Substitutions in a minibinder against a DUF2249 protein

The target is a DUF2249 domain-containing protein from Bacteroidota.

Target sequence: MLKIINTFEPIPLIGLLKKKGYGHWTAALGDTCYETYFFRQTKPTDDTASILAAPQAGEAGWEALLQQYQNGLQQLDVRALEMPQPMICILDALAQLPHGQALYVRHKRLPLYLLPELAQRGYAYRSREVSETEVHLLIFPN

Starting binder sequence: SVRAMLEAFFRRFRNPKHPAGAMMMEIYEELEIALDEGASDEEVREKFERYMRRLKKAYRKVYGRDFPQ

In silico complex, binder last:
Amino acid sequence: MLKIINTFEPIPLIGLLKKKGYGHWTAALGDTCYETYFFRQTKPTDDTASILAAPQAGEAGWEALLQQYQNGLQQLDVRALEMPQPMICILDALAQLPHGQALYVRHKRLPLYLLPELAQRGYAYRSREVSETEVHLLIFPN
Amino acid sequence: SVRAMLEAFFRRFRNPKHPAGAMMMEIYEELEIALDEGASDEEVREKFERYMRRLKKAYRKVYGRDFPQ
Repeated sequence: MLKIINTFEPIPLIGLLKKKGYGHWTAALGDTCYETYFFRQTKPTDDTASILAAPQAGEAGWEALLQQYQNGLQQLDVRALEMPQPMICILDALAQLPHGQALYVRHKRLPLYLLPELAQRGYAYRSREVSETEVHLLIFPN
Repeated sequence: SVRAMLEAFFRRFRNPKHPAGAMMMEIYEELEIALDEGASDEEVREKFERYMRRLKKAYRKVYGRDFPQ
């Protein structure tokens, strides 16, 4: 994972690295302080032969995780809730999440500032954009 | 303008070490989206006040402590 600190969001670099198979995450730490993280979404083999079923960015491992948690998946739909309830409900559900279970969230957009808080609480996540107004977020123990 | 007021108010919460930073920045993003979608300054001020009131009331339930300054 590569970390870059800038006074602006590095849009041209994000675009370039996306074409090379890197995902990204950006946190706005101030009006002149941005942290951008790049991570390899797909690792190519050491030759030109590729694995046909390699997952795309943001959806890597989605089906496998759903199968892993199929008997312990809590669901939460926060799309109709007004701020700050979407974030509060997610954090409250995580605090009450039984050991070994995961949380599946339907949200109206990706909650970018929640994501680093998940890591601090020992959770990983995957996200999937379903439409311009619907994002699914799978939160699971790291 | 309300956009300038919001920027000034939320600036101190753009700190990943601030205990309320994540919640505050999610609220700020919601208000900025409302402005981008054409909400009036008065409407956004009302949303800001409502969201902050709700946050302060609910913060203790989630974090187990009062909303920090």

All structures and outcomes here are model predictions, and none comes from an experiment.

Does the binder bind better with Ala22→Val, Glu30→Tyr and Ile33→Val? In its second helix, Ala22 touches target Tyr113, Glu30 meets target Met83 and forms salt bridges with Lys108 and Arg109, and Ile33 rests against that arginine. No, predicted binding is far worse, and the starting design remains the reference for comparison. The variant has no reliable pose. Losing the salt bridges may matter, but the three substitutions cannot be separated.

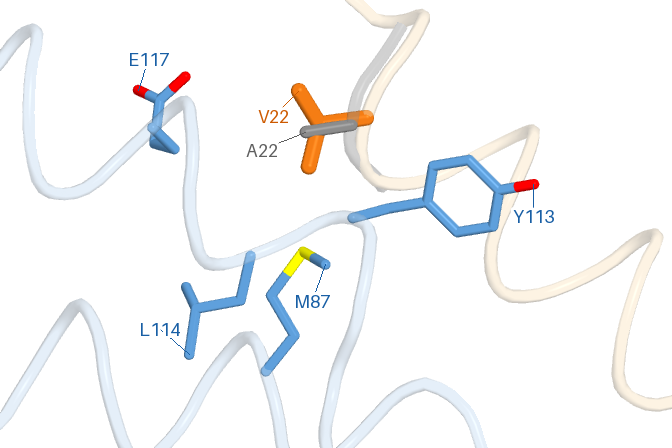
Ala22→Val near target Tyr113 and Glu117, with the old side chain gray, the new one orange and target residues blue. These views use one predicted model apiece and draw its polar contacts as dashes; a bond that most other predictions lack is treated as absent in the text.

What does Met23→Phe do to binding? The binder's methionine lies against target Met87 and Ile88. Predicted binding is about unchanged, so Met23 stays. The ring keeps those partners and reaches target Leu91, while binder Val62 loses that leucine and binder Ile27 loses target Pro84. Hydrophobic contact seems merely to be redistributed.

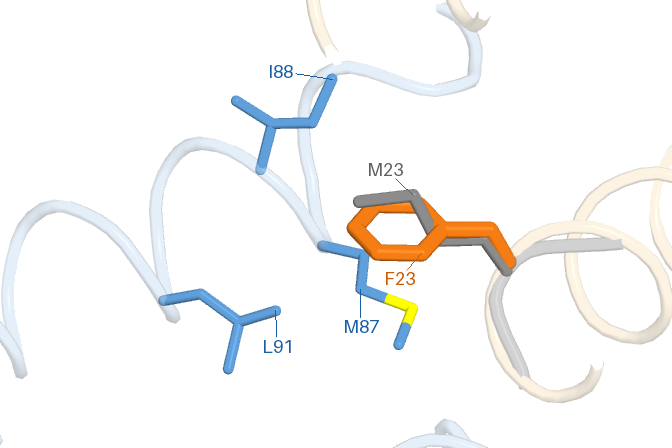
Met23→Phe with target Met87, Ile88 and Leu91.

Does a variant with Glu26→Leu and Ile27→Val gain or lose affinity? Binder Glu26 sits against target Met83, Met87, Pro111 and Tyr113 and hydrogen-bonds to the backbone of Leu112, Tyr113 and Leu114, while binder Ile27 touches target Pro84. It loses much of its predicted affinity and is dropped. No trustworthy pose emerges. Leucine's side chain cannot accept hydrogen bonds, a plausible cause, although the smaller valine could contribute.

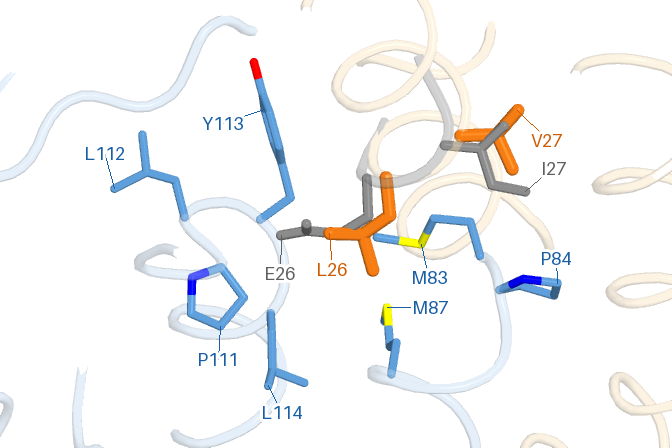
Glu26→Leu and Ile27→Val with target Met83, Pro84, Met87 and Pro111 to Leu114.

Can you tell whether Ala22→Asn with Arg54→Gln improves affinity? Binder Ala22 touches target Tyr113, and Arg54, in the binder's third helix, pairs with target Glu82 and leans on Pro84. Yes, predicted affinity improves, and this variant becomes the reference. In a shifted pose, Asn22 retains target Tyr113, reaches Pro116 and hydrogen-bonds to Glu117. Gln54 keeps target Pro84 and hydrogen-bonds to Glu82. Binder Lys61 gains a salt bridge with target Asp92, though binder Glu26 loses some backbone bonding. The new polar contacts may outweigh that loss, but this variant alone cannot assign the credit.

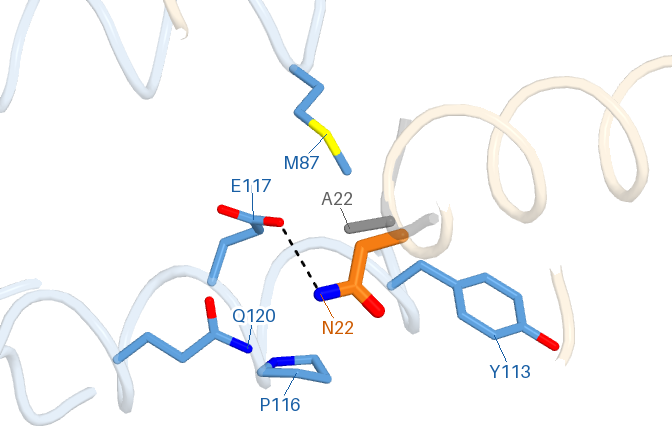
Ala22→Asn with target Tyr113, Pro116 and Glu117.

In what direction, if any, does Glu30→Asp move binding? The binder's glutamate touches target Met83 and pairs with Lys108 and Arg109. Predicted binding stays about level, and Glu30 is kept. The shorter aspartate holds target Met83 and Arg109 but loses Lys108, while binder Glu26 regains its bond to the backbone of target Leu112. Either acid appears to serve beside these basic residues.

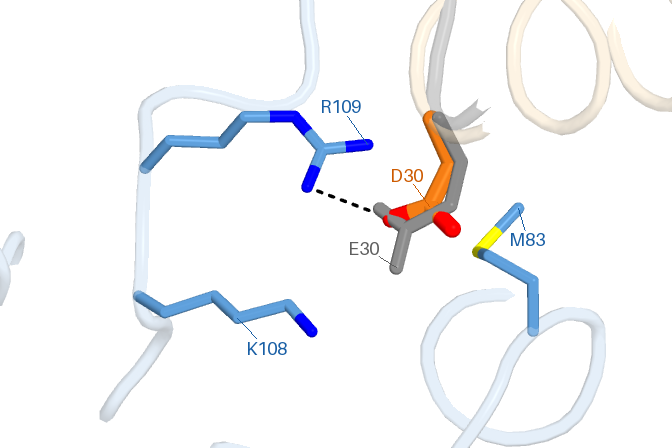
Glu30→Asp with target Met83, Lys108 and Arg109.

Is binding better with Glu29→Tyr, Glu30→Arg and Leu55→Ala? Binder Glu29 only grazes target Arg109 and Tyr113, Glu30 pairs with target Lys108 and Arg109, and Leu55 covers target Pro84. No, it is predicted to be far worse, and the reference stands. The binder shifts, with Tyr29 against target Arg40 and Leu112. Arg30 puts positive charge beside target Arg109, and Ala55 scarcely reaches target Pro84 or Ile88. Repulsion and thinner packing probably outweigh the tyrosine's contacts.

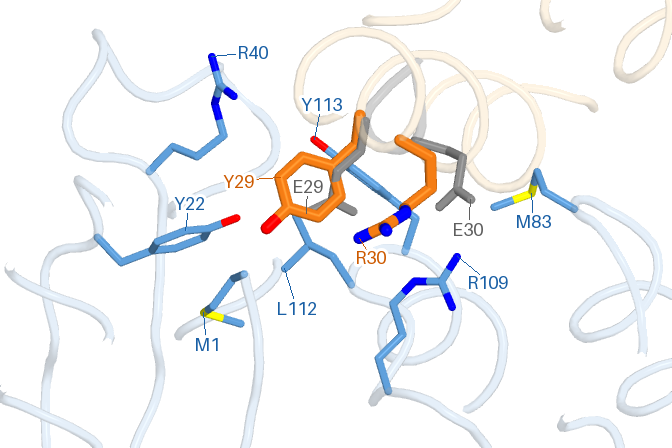
Glu29→Tyr and Glu30→Arg with target Arg40, Met83, Arg109 and Leu112.

How does Glu26→Ile alone affect binding? In the current reference, the binder's glutamate lies against target Met83 and Met87. It severely impairs predicted binding and is discarded. The model finds no dependable pose. Although the methionines might seem to invite a hydrophobic residue, the likely need is for a carboxylate that can bond to the nearby target backbone, as in the starting design.

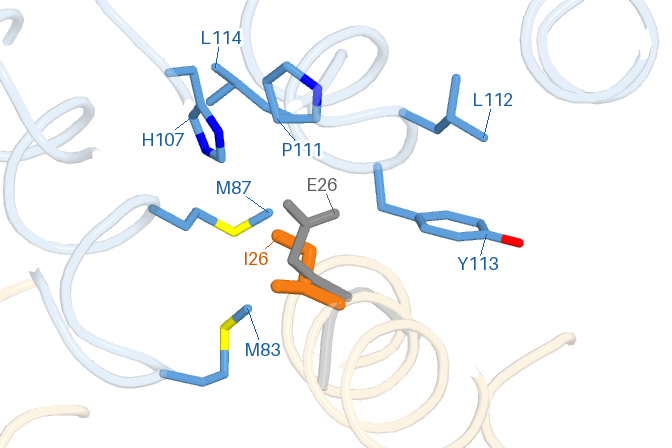
Glu26→Ile with target Met83, Met87 and Pro111 to Leu114.

Is affinity gained or lost with Glu26→Lys, Ala58→Leu and Tyr63→Ile? These binder positions contact, respectively, the target's Met83 and Met87, its Ile88 and its Glu117. Predicted affinity falls steeply, leaving the reference in place. The variant cannot be placed with confidence. Lysine reverses the charge at position 26 and cannot accept backbone hydrogen bonds, which may be enough, though the other substitutions are not tested alone.

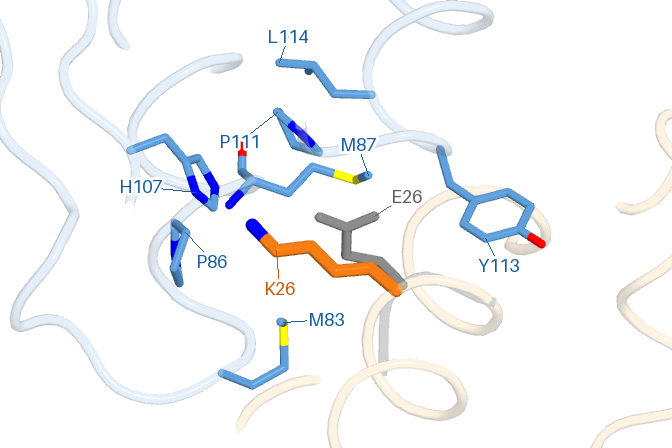
Glu26→Lys with target Met83, Met87, Pro111 and Tyr113.

Would you expect Tyr51→Ser to improve affinity? This tyrosine in the binder's third helix rests on target Glu82 and Met83. Yes, predicted affinity improves, and Ser51 joins the reference. Serine hydrogen-bonds to the backbone of target Met83. Binder Glu26 recovers its contact with target Tyr113 and its bond to the Leu112 backbone, and binder Met23 trades target Ile88 for Pro84. A small hydroxyl side chain may let the target loop sit more comfortably than the bulky ring does.

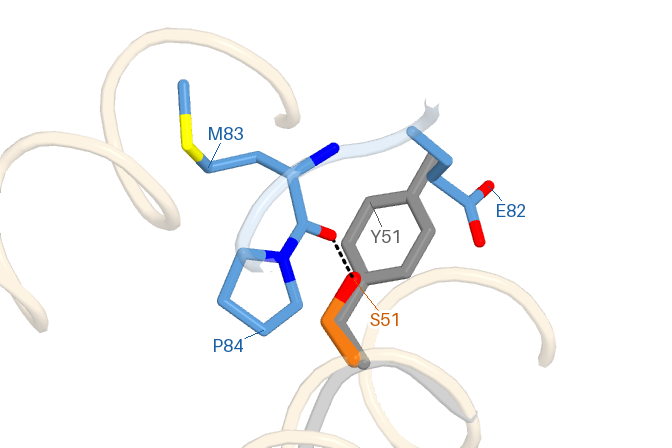
Tyr51→Ser with target Glu82, Met83 and Pro84.

Which way, if any, does Val62→Ile move binding? The binder's valine nestles against target Ile88 and Leu91. Predicted binding hardly moves, so Val62 remains. Isoleucine keeps both partners and adds target Asp92, while binder Met23 loses target Pro84. An extra carbon beside a charged residue presumably offers little.

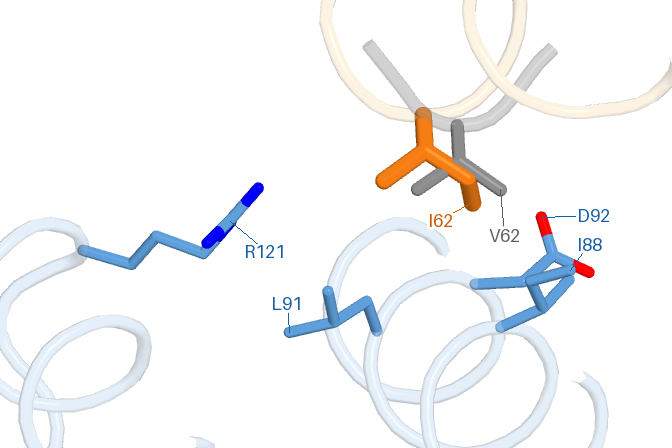
Val62→Ile with target Ile88, Leu91 and Asp92.

Does the binder do better with Glu26→Phe, Lys47→Met and Lys61→Glu? Its Glu26 bonds to the backbone of target Leu112 and Tyr113, and its lysines pair with target Glu82 and Asp92, respectively. No, predicted binding is far worse, and none is retained. No credible pose results. Each substitution removes a polar interaction, and Glu61 could also repel target Asp92, so the blame may be shared.

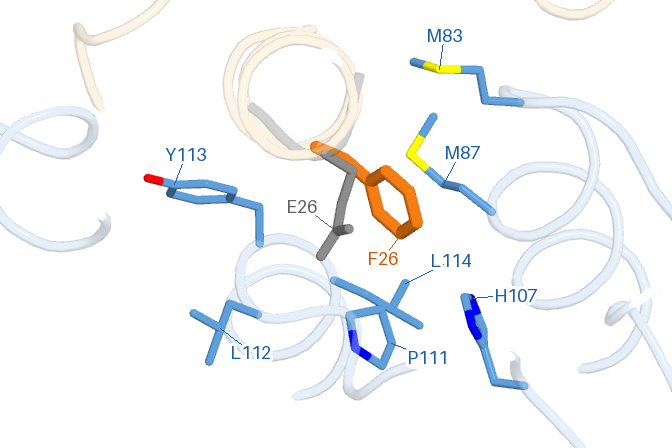
Glu26→Phe with target Met83, Met87, Leu112 and Tyr113.

What does the reversion Asn22→Ala do to binding? The binder's asparagine touches target Tyr113 and Pro116 and hydrogen-bonds to Glu117. It impairs predicted binding, so Asn22 stays. Alanine still touches target Tyr113 and Glu117 but lacks the hydrogen bond and the proline contact. Small gains at binder Met23 and Glu26 evidently do not compensate. This isolates a benefit of asparagine, probably from its amide.

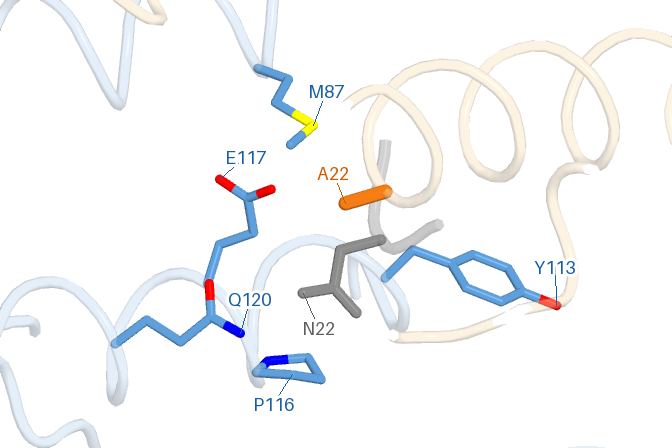
Asn22→Ala with target Tyr113, Pro116 and Glu117.

Does a variant with Gly21→His, Glu29→Arg and Asp36→Leu gain or lose affinity? Binder Gly21 and Asp36 have no lasting target contact, and Glu29 just brushes target Arg109 and Tyr113. It gains predicted affinity and becomes the reference. The pose adjusts, and Arg29 lies along target Arg109 and Leu112 and hydrogen-bonds to the Leu110 backbone. His21 skims target Tyr113, while Leu36 stays clear of the target. The arginine's contacts may outweigh its nearness to a like charge, but replacing glycine could also steady the binder's helix.

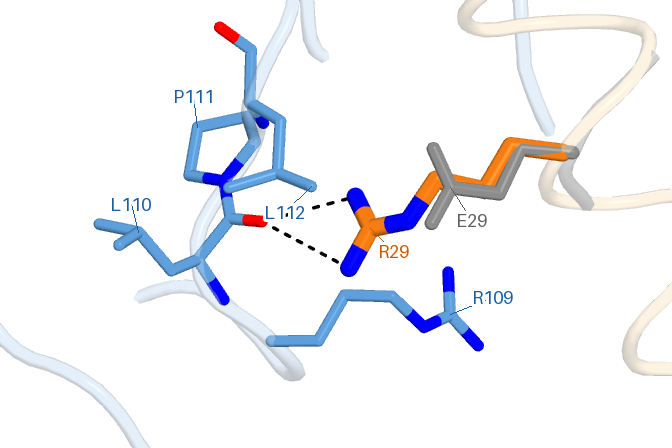
Glu29→Arg with target Arg109, Leu110, Pro111 and Leu112.

Can you say whether Glu26→Ile, Ile27→Val and Arg50→Leu improve affinity? Binder Glu26 bonds to the backbone of target Leu112 and Tyr113, Ile27 touches target Met83 and Pro84, and Arg50 pairs with target Glu82. No, predicted affinity drops sharply, and the reference holds. The pose is unresolved. Glu26→Ile has already had this effect alone, so the cost of the other two is unknown.

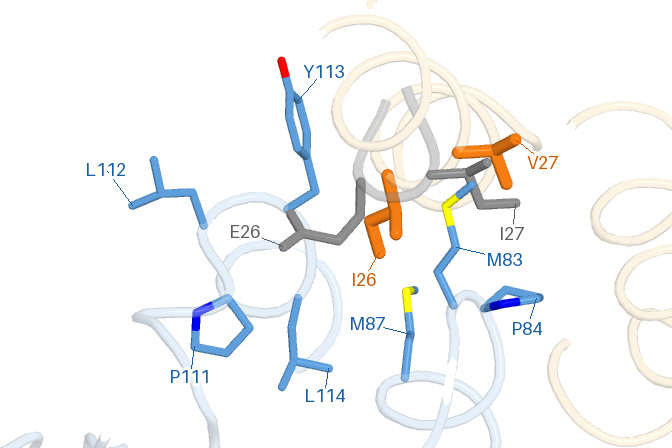
Glu26→Ile and Ile27→Val with target Met83, Pro84, Met87, Leu112 and Tyr113.

In what direction, if any, do Arg29→Phe and Gln54→Lys move binding? Binder Arg29 touches target Arg109 and Leu112 and bonds to the Leu110 backbone, while Gln54 touches target Pro84 and bonds to Gln85. Predicted binding moves far downward, and neither is kept. The binder shifts, bringing Phe29 against target Pro12, Leu13 and Arg109. Lys54 touches target Pro84 and Gln85. Neither new residue keeps its predecessor's hydrogen bond, and fresh contacts near the target's N-terminus seem a poor exchange.

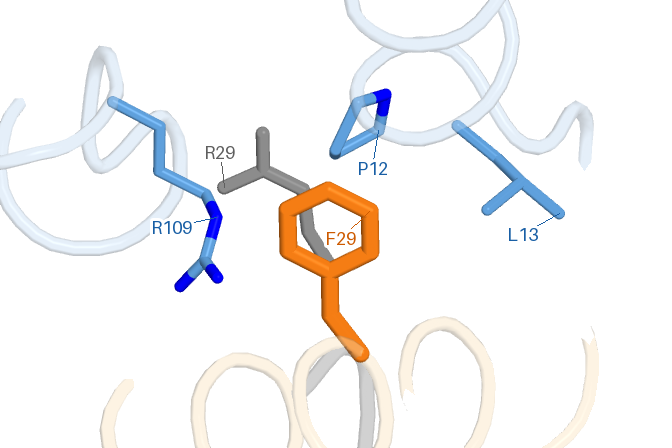
Arg29→Phe with target Pro12, Leu13 and Arg109.

Does the binder bind better with Ala58→Asn? Its alanine rests on target Ile88. No, predicted binding is about the same, and Ala58 stays. Asparagine touches the same isoleucine and makes no hydrogen bond to the target, so its amide appears to be tolerated without adding anything.

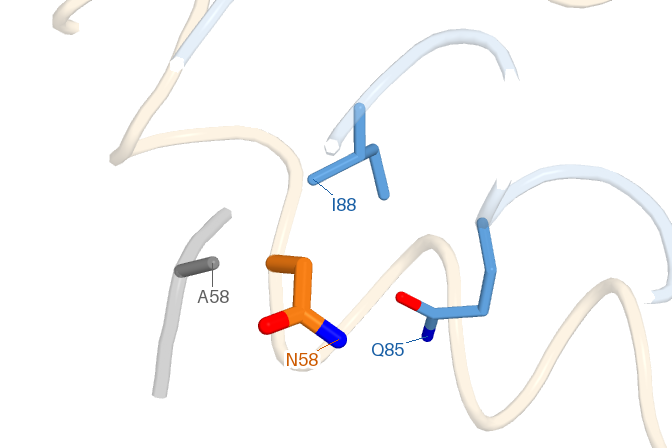
Ala58→Asn with target Gln85 and Ile88.

What do Ile33→Lys, Gln54→Glu and Lys61→Glu do to binding? Binder Ile33 leans on target Arg109, Gln54 contacts target Pro84 and Gln85, and Lys61 pairs with target Asp92. They greatly impair predicted binding and are set aside. No convincing pose is found. Judging from the reference, each could meet a like charge on the target: Lys33 at Arg109, Glu54 at Glu82 and Glu61 at Asp92.

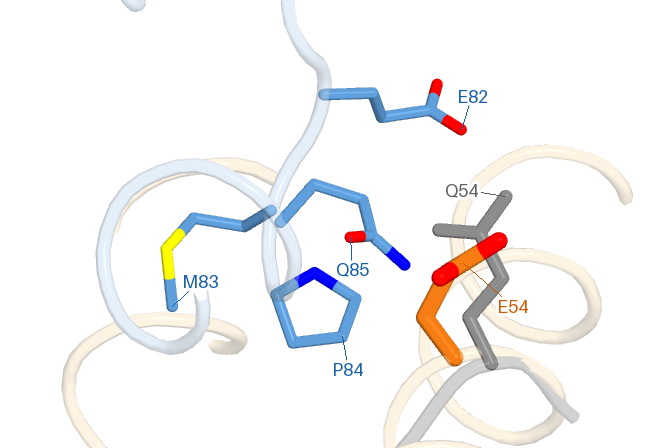
Gln54→Glu with target Glu82, Met83, Pro84 and Gln85.

Is affinity gained or lost with Asn22→Leu and Ala58→Met? Binder Asn22 touches target Tyr113 and bonds to Glu117, and Ala58 meets target Ile88. Much predicted affinity is lost, and the reference is unchanged. In a shifted pose, Leu22 touches target Met87, Tyr113 and Glu117, and Met58 stays on target Ile88. Target Glu117 loses its hydrogen bonds from binder positions 22 and 63. That fits the earlier preference for asparagine, though the methionine's bulk may contribute.

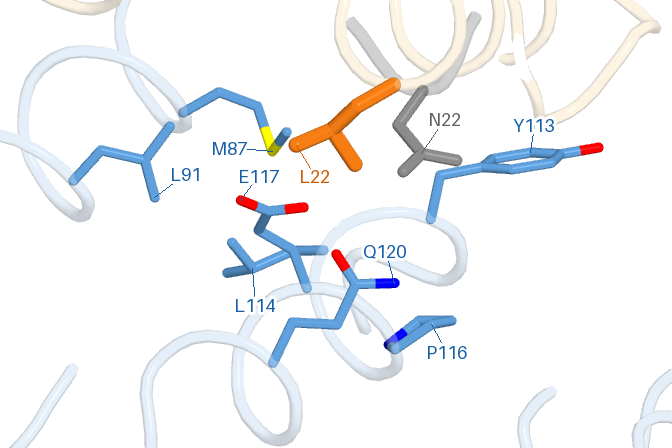
Asn22→Leu with target Met87, Tyr113 and Glu117.

Would you expect Glu26→Tyr with Val62→Met to improve affinity? Binder Glu26 fits among target Met83, Met87, Pro111 and Tyr113 and bonds to the backbone of Leu112 and Tyr113, while Val62 touches target Ile88 and Leu91. No, predicted affinity drops a long way, and neither is adopted. The binder moves, with Tyr26 against target Pro84, Met87 and Pro111 but without the backbone bonds. Met62 keeps only target Leu91. Ring packing apparently cannot replace the carboxylate, although the lost isoleucine contact may also count.

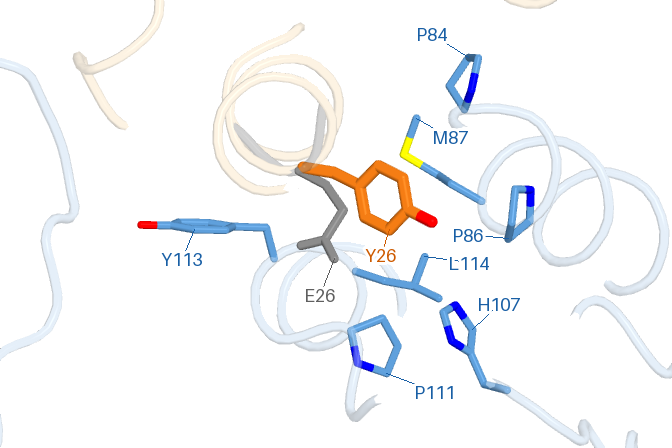
Glu26→Tyr with target Pro84, Met87, Pro111 and Tyr113.

The best design overall carries Gly21→His, Ala22→Asn, Glu29→Arg, Asp36→Leu, Tyr51→Ser and Arg54→Gln. It is predicted to bind far better than the starting design, with a confidently modelled interface.

Final binder sequence: SVRAMLEAFFRRFRNPKHPAHNMMMEIYRELEIALLEGASDEEVREKFERSMRQLKKAYRKVYGRDFPQ

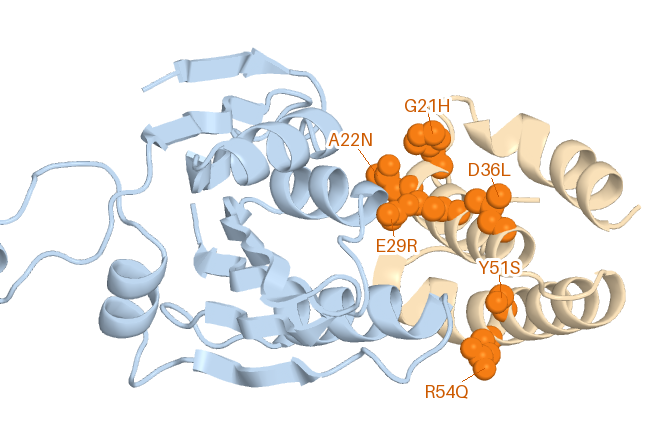
The final complex, with the target pale blue, the binder pale orange and side chains that differ from the start as orange spheres.

The predictions favor, above all, glutamate at binder position 26, bonding to the backbone of target Leu112 and Tyr113. Every variant replacing it fares far worse, though only isoleucine is tested alone. They also favor asparagine at 22, facing target Glu117, and serine over tyrosine at 51, beside the Met83 backbone. Arginine at 29 and glutamine at 54 supply further hydrogen bonds, but neither benefit is isolated.

Around these, the favored design matches charges: an acid at binder position 30 for target Lys108 and Arg109, basic residues at 47 and 50 for target Glu82, and lysine at 61 for target Asp92. Binder Met23, Ile27, Leu55, Ala58 and Val62 cover the target's hydrophobic Met83, Pro84, Met87, Ile88 and Leu91, where modest enlargements at 23, 58 or 62 bring no predicted gain. The predictions weigh against trading hydrogen bonds for hydrophobic bulk and, on evidence from combined substitutions, against reversing the charge at binder position 30 or 61.